# Fitting a nanobody to a HypC-family chaperone

A surface that mixes greasy side chains with exposed charges sets a binder an awkward problem: it has to cover the first without stranding the second away from water. The site here, on a Clostridium hydrogenase formation chaperone of the HypC/HybG/HupF family, was such a surface. A helix presented isoleucine, tyrosine and methionine alongside acidic residues, and the neighboring strands and loops offered backbone groups for hydrogen bonding.

The target sequence: MGITIPLKVIEIKGNEAVGEINGMRKNVRIDFIDSLEEGDYILINSGVALNKVSKKDALEIKEYMDSMSKL

The starting binder, a 122-residue nanobody: QVQLVESGGGSVQAGGSLRLSCAASGSIFGIFLMGWYRQAPGKQRELVAAIFSDGSTSYADFVKGRFTISRDNAKNTVYLQMNSLKPEDTAVYYCKAIQLASSSRGTSDSYWGQGTQVTVSS

In silico complex, binder last:
């Protein structure tokens, strides 16, 4: 199973969006998300947005992900 | 609504072990992760460990293999096995869950347990 990561939505173009985490931009499919706006946060897996998440939850998920690396 | 109930805290000598439990109940569908935070007096809350819905785990650096998070899906319960405890592990340990919406229009919610005290004496 690929890793699920949080992104902040920067730009929306039809069924795709550009999201950002740690300065890295990723293109994602957003077919399953209604009412998505720039500035919203999403969880993605394998280039597909699975869920919208609150900013608070996205930042906490990111905190867990950042803590996974010791090196 | 999700309810989280922690148990397993207590007092132990340095070098000892404790097993914390966090049972989730209520509307538990869509829980994406469950995890543990701790807060010692005068210190900021800090991440300890988390387990994601896909079974992957995350640990804080200070854990260094001493703690293990696991899940029993039949009981909707997450465990934190804490070995080789040190006085600096003394804190209130909180369970947290992040739940994803079941609809394409919803967003996530998060829930906290009440906390359980862990005290490690030298």

Numbering runs sequentially along each chain and follows no antibody scheme. Every structure here was computed, and every verdict on binding came from a prediction about the interface, with nothing measured.

In the starting model, the binder's CDR2 and framework gathered around target Y64, CDR1 reached target T4, L43 and I61, and CDR3 ran along target N51 to D57. A script chose the replacements, all in the binder. Each variant was built from and compared with the best design so far, called the reference.

## D54P

With D54P, the binder ended up with about the same predicted binding as before. Neither aspartate nor proline at this CDR2 position kept steady contact with the target. Removing a charge and stiffening the backbone here apparently mattered little, and the reference kept D54.

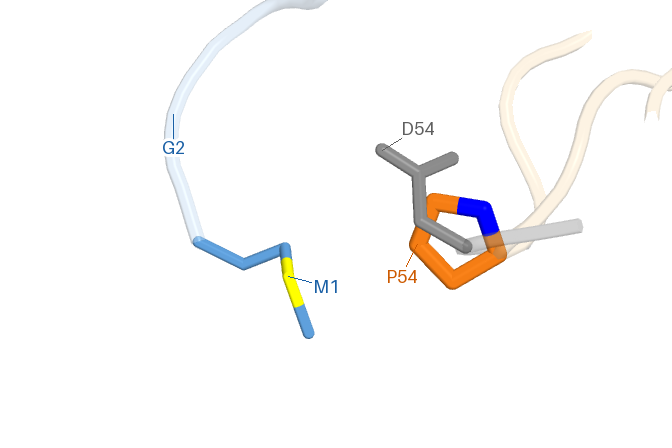
D54P near target M1 and G2, with the old side chain gray, the new one orange and target residues blue. Each close-up shows one of several predicted models, with close polar atoms joined by dashes; the text follows the consensus of the predictions, so the two can differ.

## S108Y

Taken alone, S108Y was predicted to bind less tightly than the reference. The CDR3 serine had nestled against target V53 and D57, hydrogen bonding to D57 and to the backbone of target S54. Tyrosine also has a hydroxyl, but at the far end of a ring, where it probably could not serve the same partners. The variant had no reliable modelled pose.

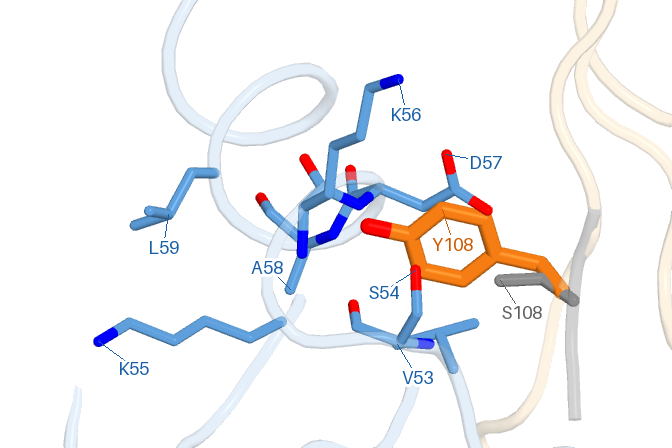
S108Y laid onto the earlier pose, beside target V53 through L59.

## L33R

L33R made predicted binding weaker. This CDR1 leucine had rested against the ring of target Y64, and with arginine the binder could not be placed with confidence. A long, charged side chain was plausibly a poor substitute in a nonpolar contact, even with target E60 nearby.

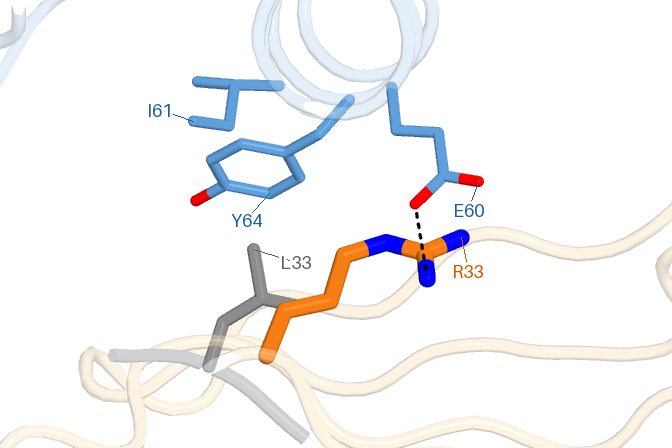
L33R with target E60, I61 and Y64.

## F32L/R105G/S108T

The F32L/R105G/S108T variant was also computed to bind less tightly than the reference. Binder F32 had covered target T4, L43 and I61, while R105 had lain against target D34 and hydrogen bonded to S35. The replacements removed an aromatic ring, stripped away the arginine side chain and added a methyl group in the close quarters of position 108. No dependable pose emerged, and the loss could not be assigned to any one change.

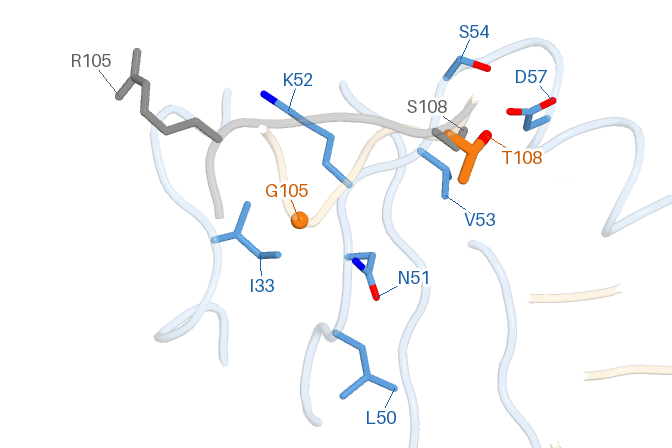
S108T and R105G laid onto the earlier pose, with target I33, L50 through S54, and D57.

## D109E

For D109E, the predicted binding outlook was positive. The contacts did not explain why: aspartate and glutamate at this CDR3 position both only grazed target D57. The extra methylene may have let the negative charge sit more comfortably near the acidic helix, but that was conjecture. D109E was carried into the new reference.

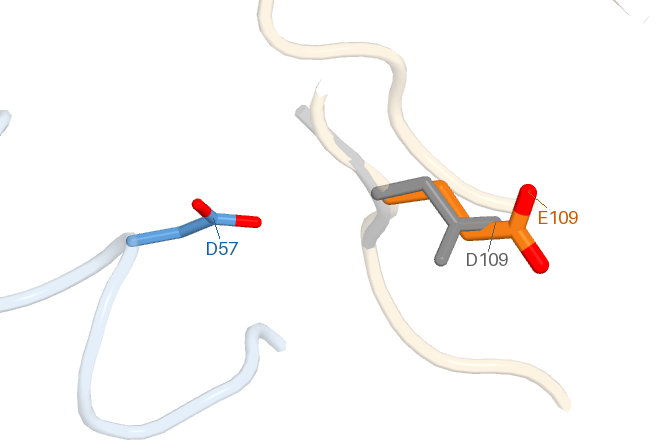
D109E beside target D57.

## I98R

Introduced into this binder, I98R was a major setback for predicted binding. The CDR3 isoleucine had leaned on target D57 and I61. Arginine might seem a natural partner for D57 and E60, yet the variant gave no trustworthy pose. Binder K96 already paired with E60, and a second positive charge may have been a poor trade for nonpolar cover over I61.

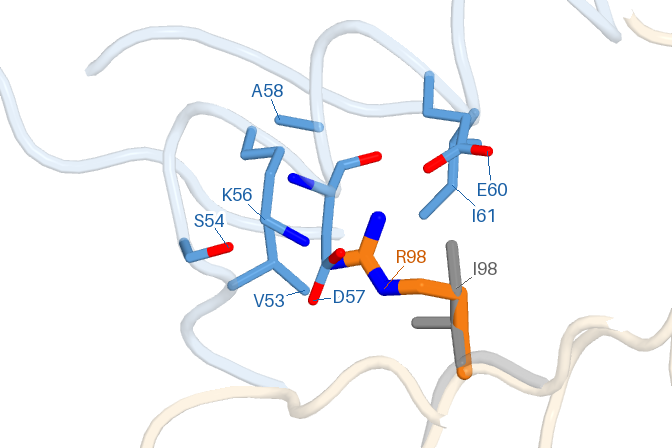
I98R laid onto the earlier pose, with target residues including D57, E60 and I61.

## F32V/S58F/S108R

As for F32V/S58F/S108R, the binder ended up far worse in predicted binding. Valine shortened the side chain covering target T4, L43 and I61. Phenylalanine removed the hydroxyl with which CDR2's S58 bonded to the backbone of target Y64. Arginine replaced S108, which in this reference also made a backbone-to-backbone hydrogen bond with target K52. Any of these could have hurt, and the complex could not be modelled reliably.

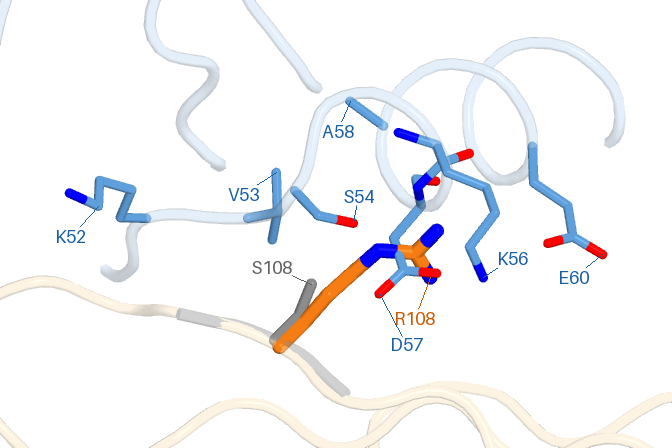
S108R laid onto the earlier pose, with target residues including K52, V53, S54 and D57.

## L100S

On its own, L100S was expected to bind far less tightly than the reference. The CDR3 leucine had fitted against the target's strands at L43 and N51, and with serine the pose became uncertain. A small polar side chain probably left L43 poorly covered, weakening the nonpolar patch that L100 shared with binder F32.

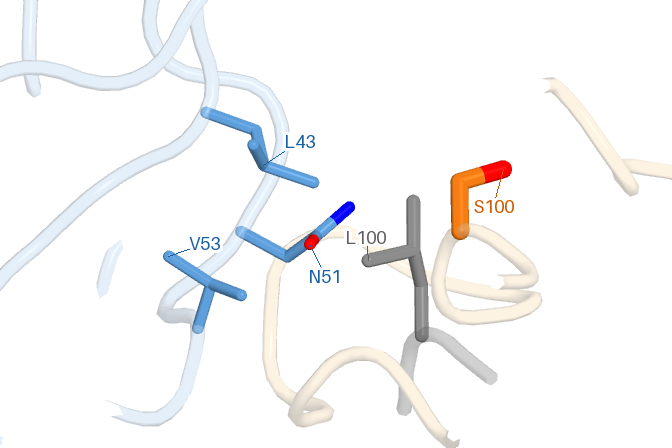
L100S with target L43, N51 and V53.

## S108G

S108G made predicted binding much weaker, and left no convincing pose. Glycine could in principle keep the backbone bond to target K52, but it had no side chain to meet V53, S54 or D57, and it would make the loop more flexible. Together with the tyrosine result, this suggested that the position needed something both compact and able to hydrogen bond.

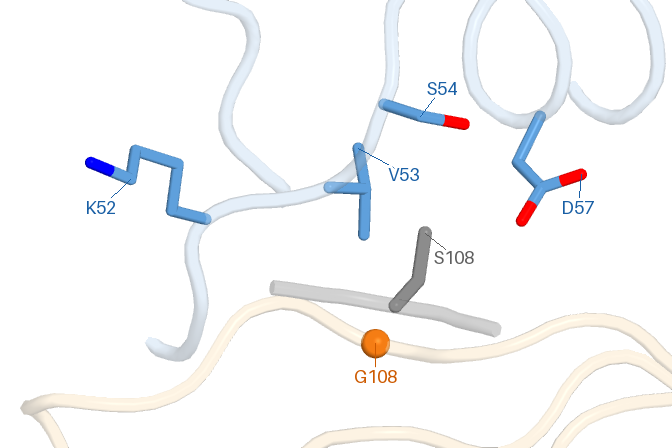
S108G with target K52, V53, S54 and D57.

## L33K/A101S/R105Y

The L33K/A101S/R105Y variant was predicted to bind far less tightly than the reference. Lysine put a charge where leucine had met target Y64, and tyrosine removed the positive charge beside target D34. A101 had bonded to target N51 through its backbone, which serine need not prevent. The result echoed L33R, but with simultaneous changes and an unresolved pose, the cause stayed open.

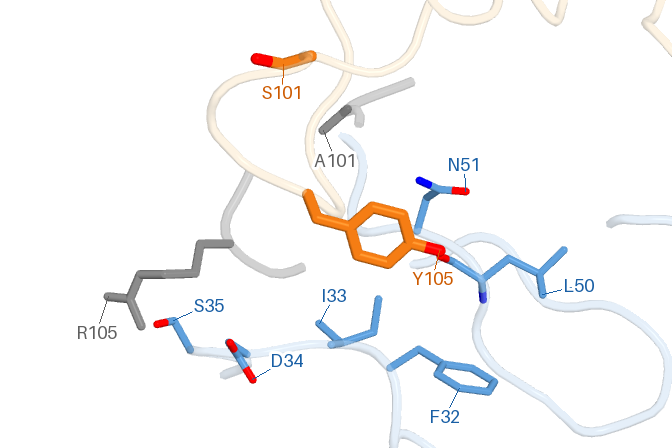
R105Y and A101S laid onto the earlier pose, with target F32 through S35, L50 and N51.

## F32W

The computed binding outlook for F32W was strongly negative. Tryptophan preserved the aromatic character of the binder's phenylalanine, yet no reliable pose was found. The space bounded by target T4, L43 and I61 may have been too tight, or the wrong shape, for a fused double ring.

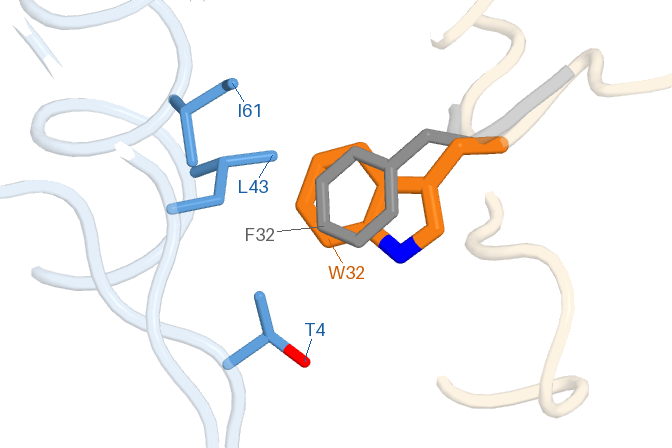
Binder F32W with target T4, L43 and I61.

## T107G

In this binder, T107G was a large setback for expected binding. The CDR3 threonine had touched target K52 and hydrogen bonded to the backbones of K52 and S54. With glycine, the binder's placement became doubtful. As at position 108, deleting a small hydroxyl-bearing side chain probably cost both polar contacts and some of the loop's rigidity.

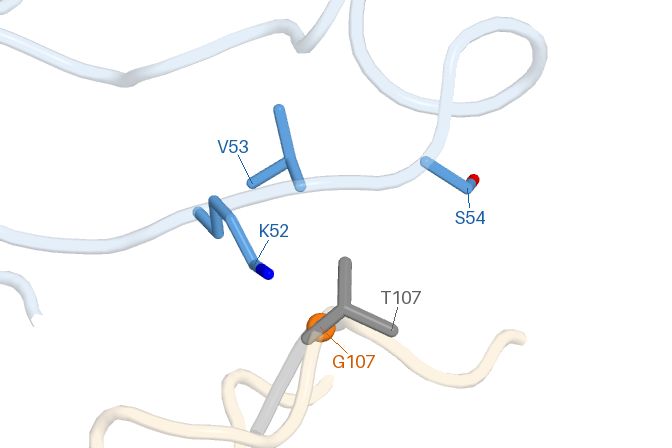
T107G with target K52, V53 and S54.

## I98Y

With I98Y, the binder ended up far better in predicted binding. Tyrosine kept isoleucine's contacts with target D57 and I61 and added a hydrogen bond to E60. That combination seemed well suited to this mixed stretch of helix: the ring could cover nonpolar surface while the hydroxyl satisfied a carboxylate, without the charge that arginine had brought.

The surrounding interface adjusted too. Binder L33 switched from target Y64 to I61, the backbone of binder W36 gained a hydrogen bond to Y64, and binder F52 reached target I3. Meanwhile K96 lost its close packing with target E60, as did L100 with target N51. I98Y joined D109E in the reference.

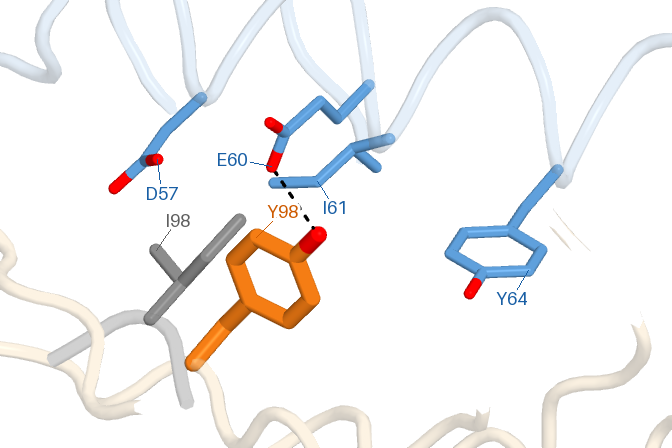
I98Y with target D57, E60, I61 and Y64.

## S103I

Taken alone, S103I was predicted to bind far less tightly than the reference. The backbone of this CDR3 serine had hydrogen bonded to target N51, which isoleucine only brushed. The pose shifted, and binder S104 lost its hydrogen bond to the backbone of target F32. A bulky, branched side chain may have disturbed the loop shape that brought these groups together.

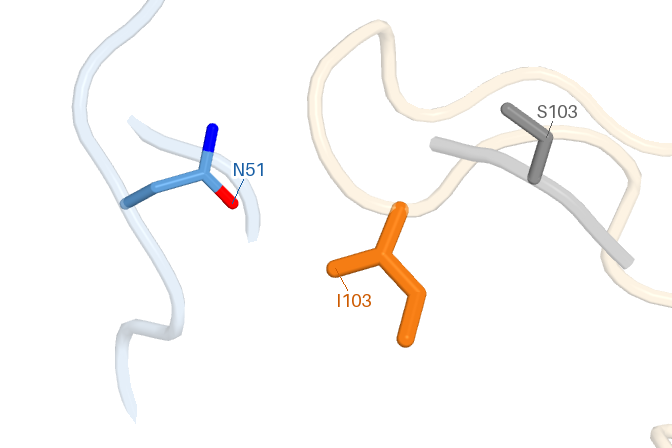
S103I beside target N51, with the old binder laid onto the new pose.

## F32Y/S56L/S104P

F32Y/S56L/S104P made modelled binding weaker. Tyrosine at binder position 32 still met target T4, L43 and I61, though it brought a hydroxyl into largely nonpolar surroundings. In CDR2, S56 had only skimmed target M68, whereas leucine reached target I3. Proline at 104 stayed against target F32 but gave up serine's hydrogen bond to its backbone.

Elsewhere, binder F52 lost contact with target M65, and L100 with target L43. These losses may have outweighed the new contact, though no single replacement could be blamed.

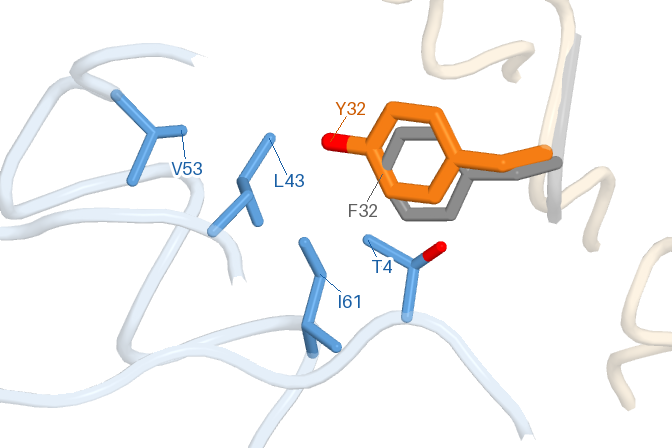
Binder F32Y with target T4, L43, V53 and I61.

## F29S/G30N/S104P

The F29S/G30N/S104P variant was predicted to bind more tightly than the reference. CDR1 positions 29 and 30 had no steady target contact before or after. Proline at 104 again touched target F32 without the hydrogen bond, so that bond was evidently dispensable in this combination.

Proline may have steadied CDR3, or the polar residues may have suited CDR1, but the contacts did not account for the gain. All three replacements were carried forward together.

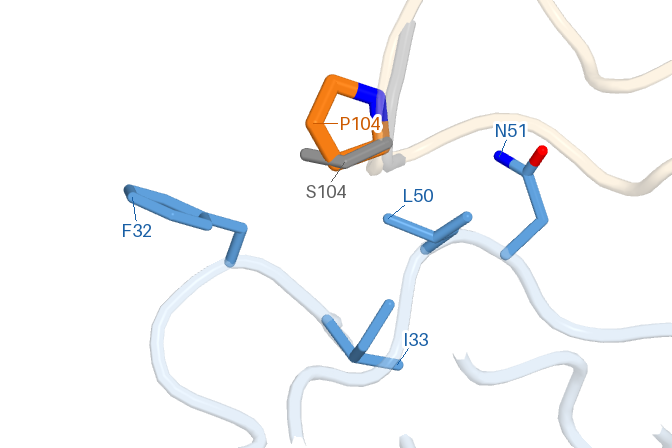
S104P with target F32, I33, L50 and N51.

## S58M

For S58M, the predicted outlook was strongly negative. Methionine kept serine's contacts with target Y64 and M68 and added M65, but lost the hydrogen bond to the Y64 backbone. Binder F52 also parted from target M68, Y98 lost its packing against target E60, and S108 left target V53. The larger side chain appeared to gain local contact at the expense of the wider fit.

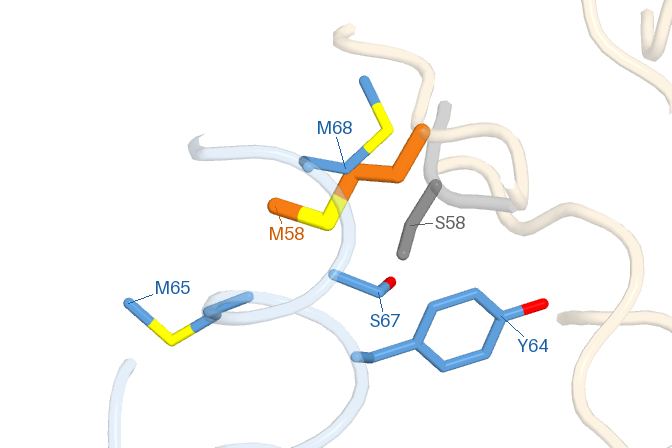
S58M with target Y64, M65, S67 and M68.

## Y98R

Introduced into the reference, Y98R was a severe setback for predicted binding. Tyrosine had spanned target D57, E60 and I61 and hydrogen bonded to E60, whereas arginine again yielded no credible pose. Since isoleucine had served and tyrosine had done better, the position seemed to call for uncharged bulk despite its acidic neighbors.

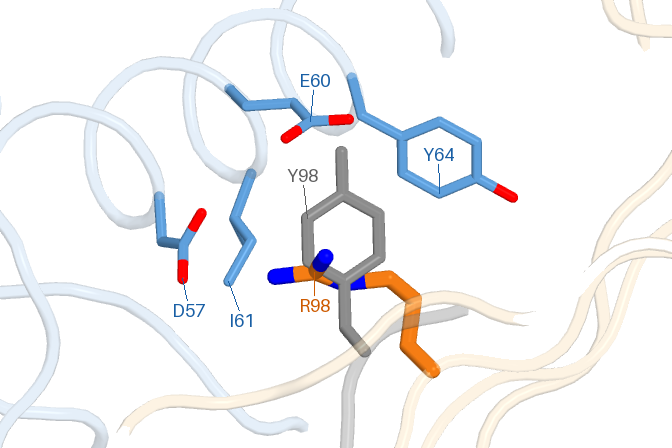
Y98R with target D57, E60, I61 and Y64.

## S110Y

As for S110Y, the binder ended up much worse in computed binding. This CDR3 serine had hydrogen bonded to target D57, and with tyrosine the pose could not be established. The ring probably carried the hydroxyl past its partner or crowded the start of the helix.

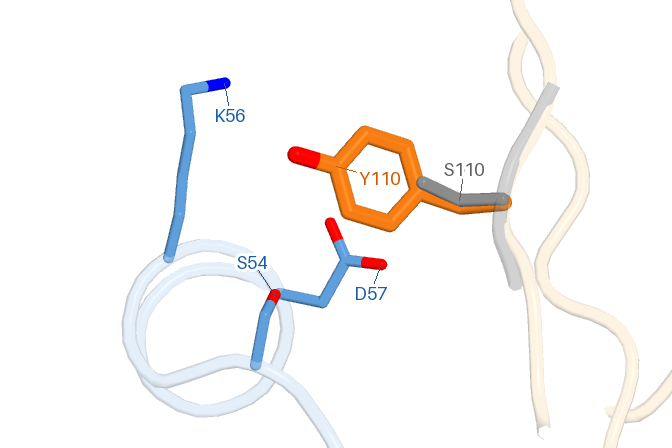
S110Y laid onto the earlier pose, with target S54, K56 and D57.

## The resulting design

The best design overall carried F29S/G30N/I98Y/S104P/D109E. It was predicted to bind far better than the starting nanobody, and its interface was modelled with confidence.

Its sequence: QVQLVESGGGSVQAGGSLRLSCAASGSISNIFLMGWYRQAPGKQRELVAAIFSDGSTSYADFVKGRFTISRDNAKNTVYLQMNSLKPEDTAVYYCKAYQLASSPRGTSESYWGQGTQVTVSS

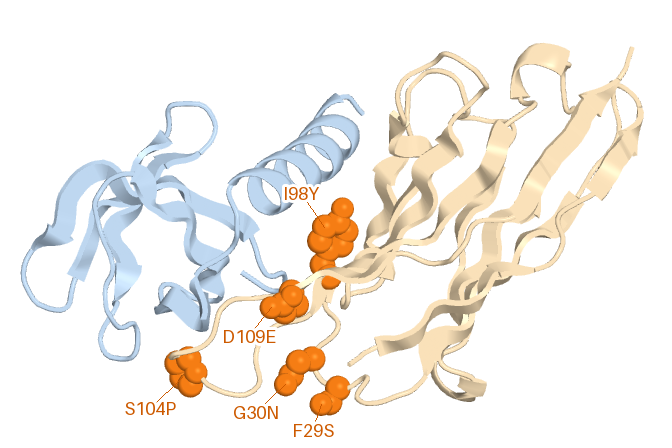
The whole final complex, with the target pale blue, the binder pale orange and side chains that differ from the start as orange spheres.

## What this target wants from a binder

The predictions favored a well-fitted hydrophobic center. Binder F32 covered target T4, L43 and I61, L33 also met I61, and L100 lay against target L43 and L50. Position 98 did best with tyrosine, which could cover I61 and hydrogen bond to E60 at once. Farther along the helix, binder Y37, L47 and A50 surrounded target Y64, while a small serine at 58 bonded to its backbone.

Along the target's strand and the start of its helix, the models favored small CDR3 residues. The backbones of binder A101, S103 and G106 bonded to target N51, and that of S108 to K52. T107 and S108 sat against target V53, and S110 bonded to D57. Binder K96 formed salt bridges with target D57 and E60, and R105 with D34, although neither was tested alone. Glutamate was preferred to aspartate at 109, for reasons that remained unclear.

The predictions argued against arginine at 33 or 98, tryptophan at 32 and serine at 100. They also disfavored bulky side chains at 58, 103, 108 and 110, and glycine at 107 or 108. Overall, they favored a binder that kept its nonpolar contacts covered and its small polar residues in place, and that met the acidic helix at position 98 with a ring and a hydroxyl.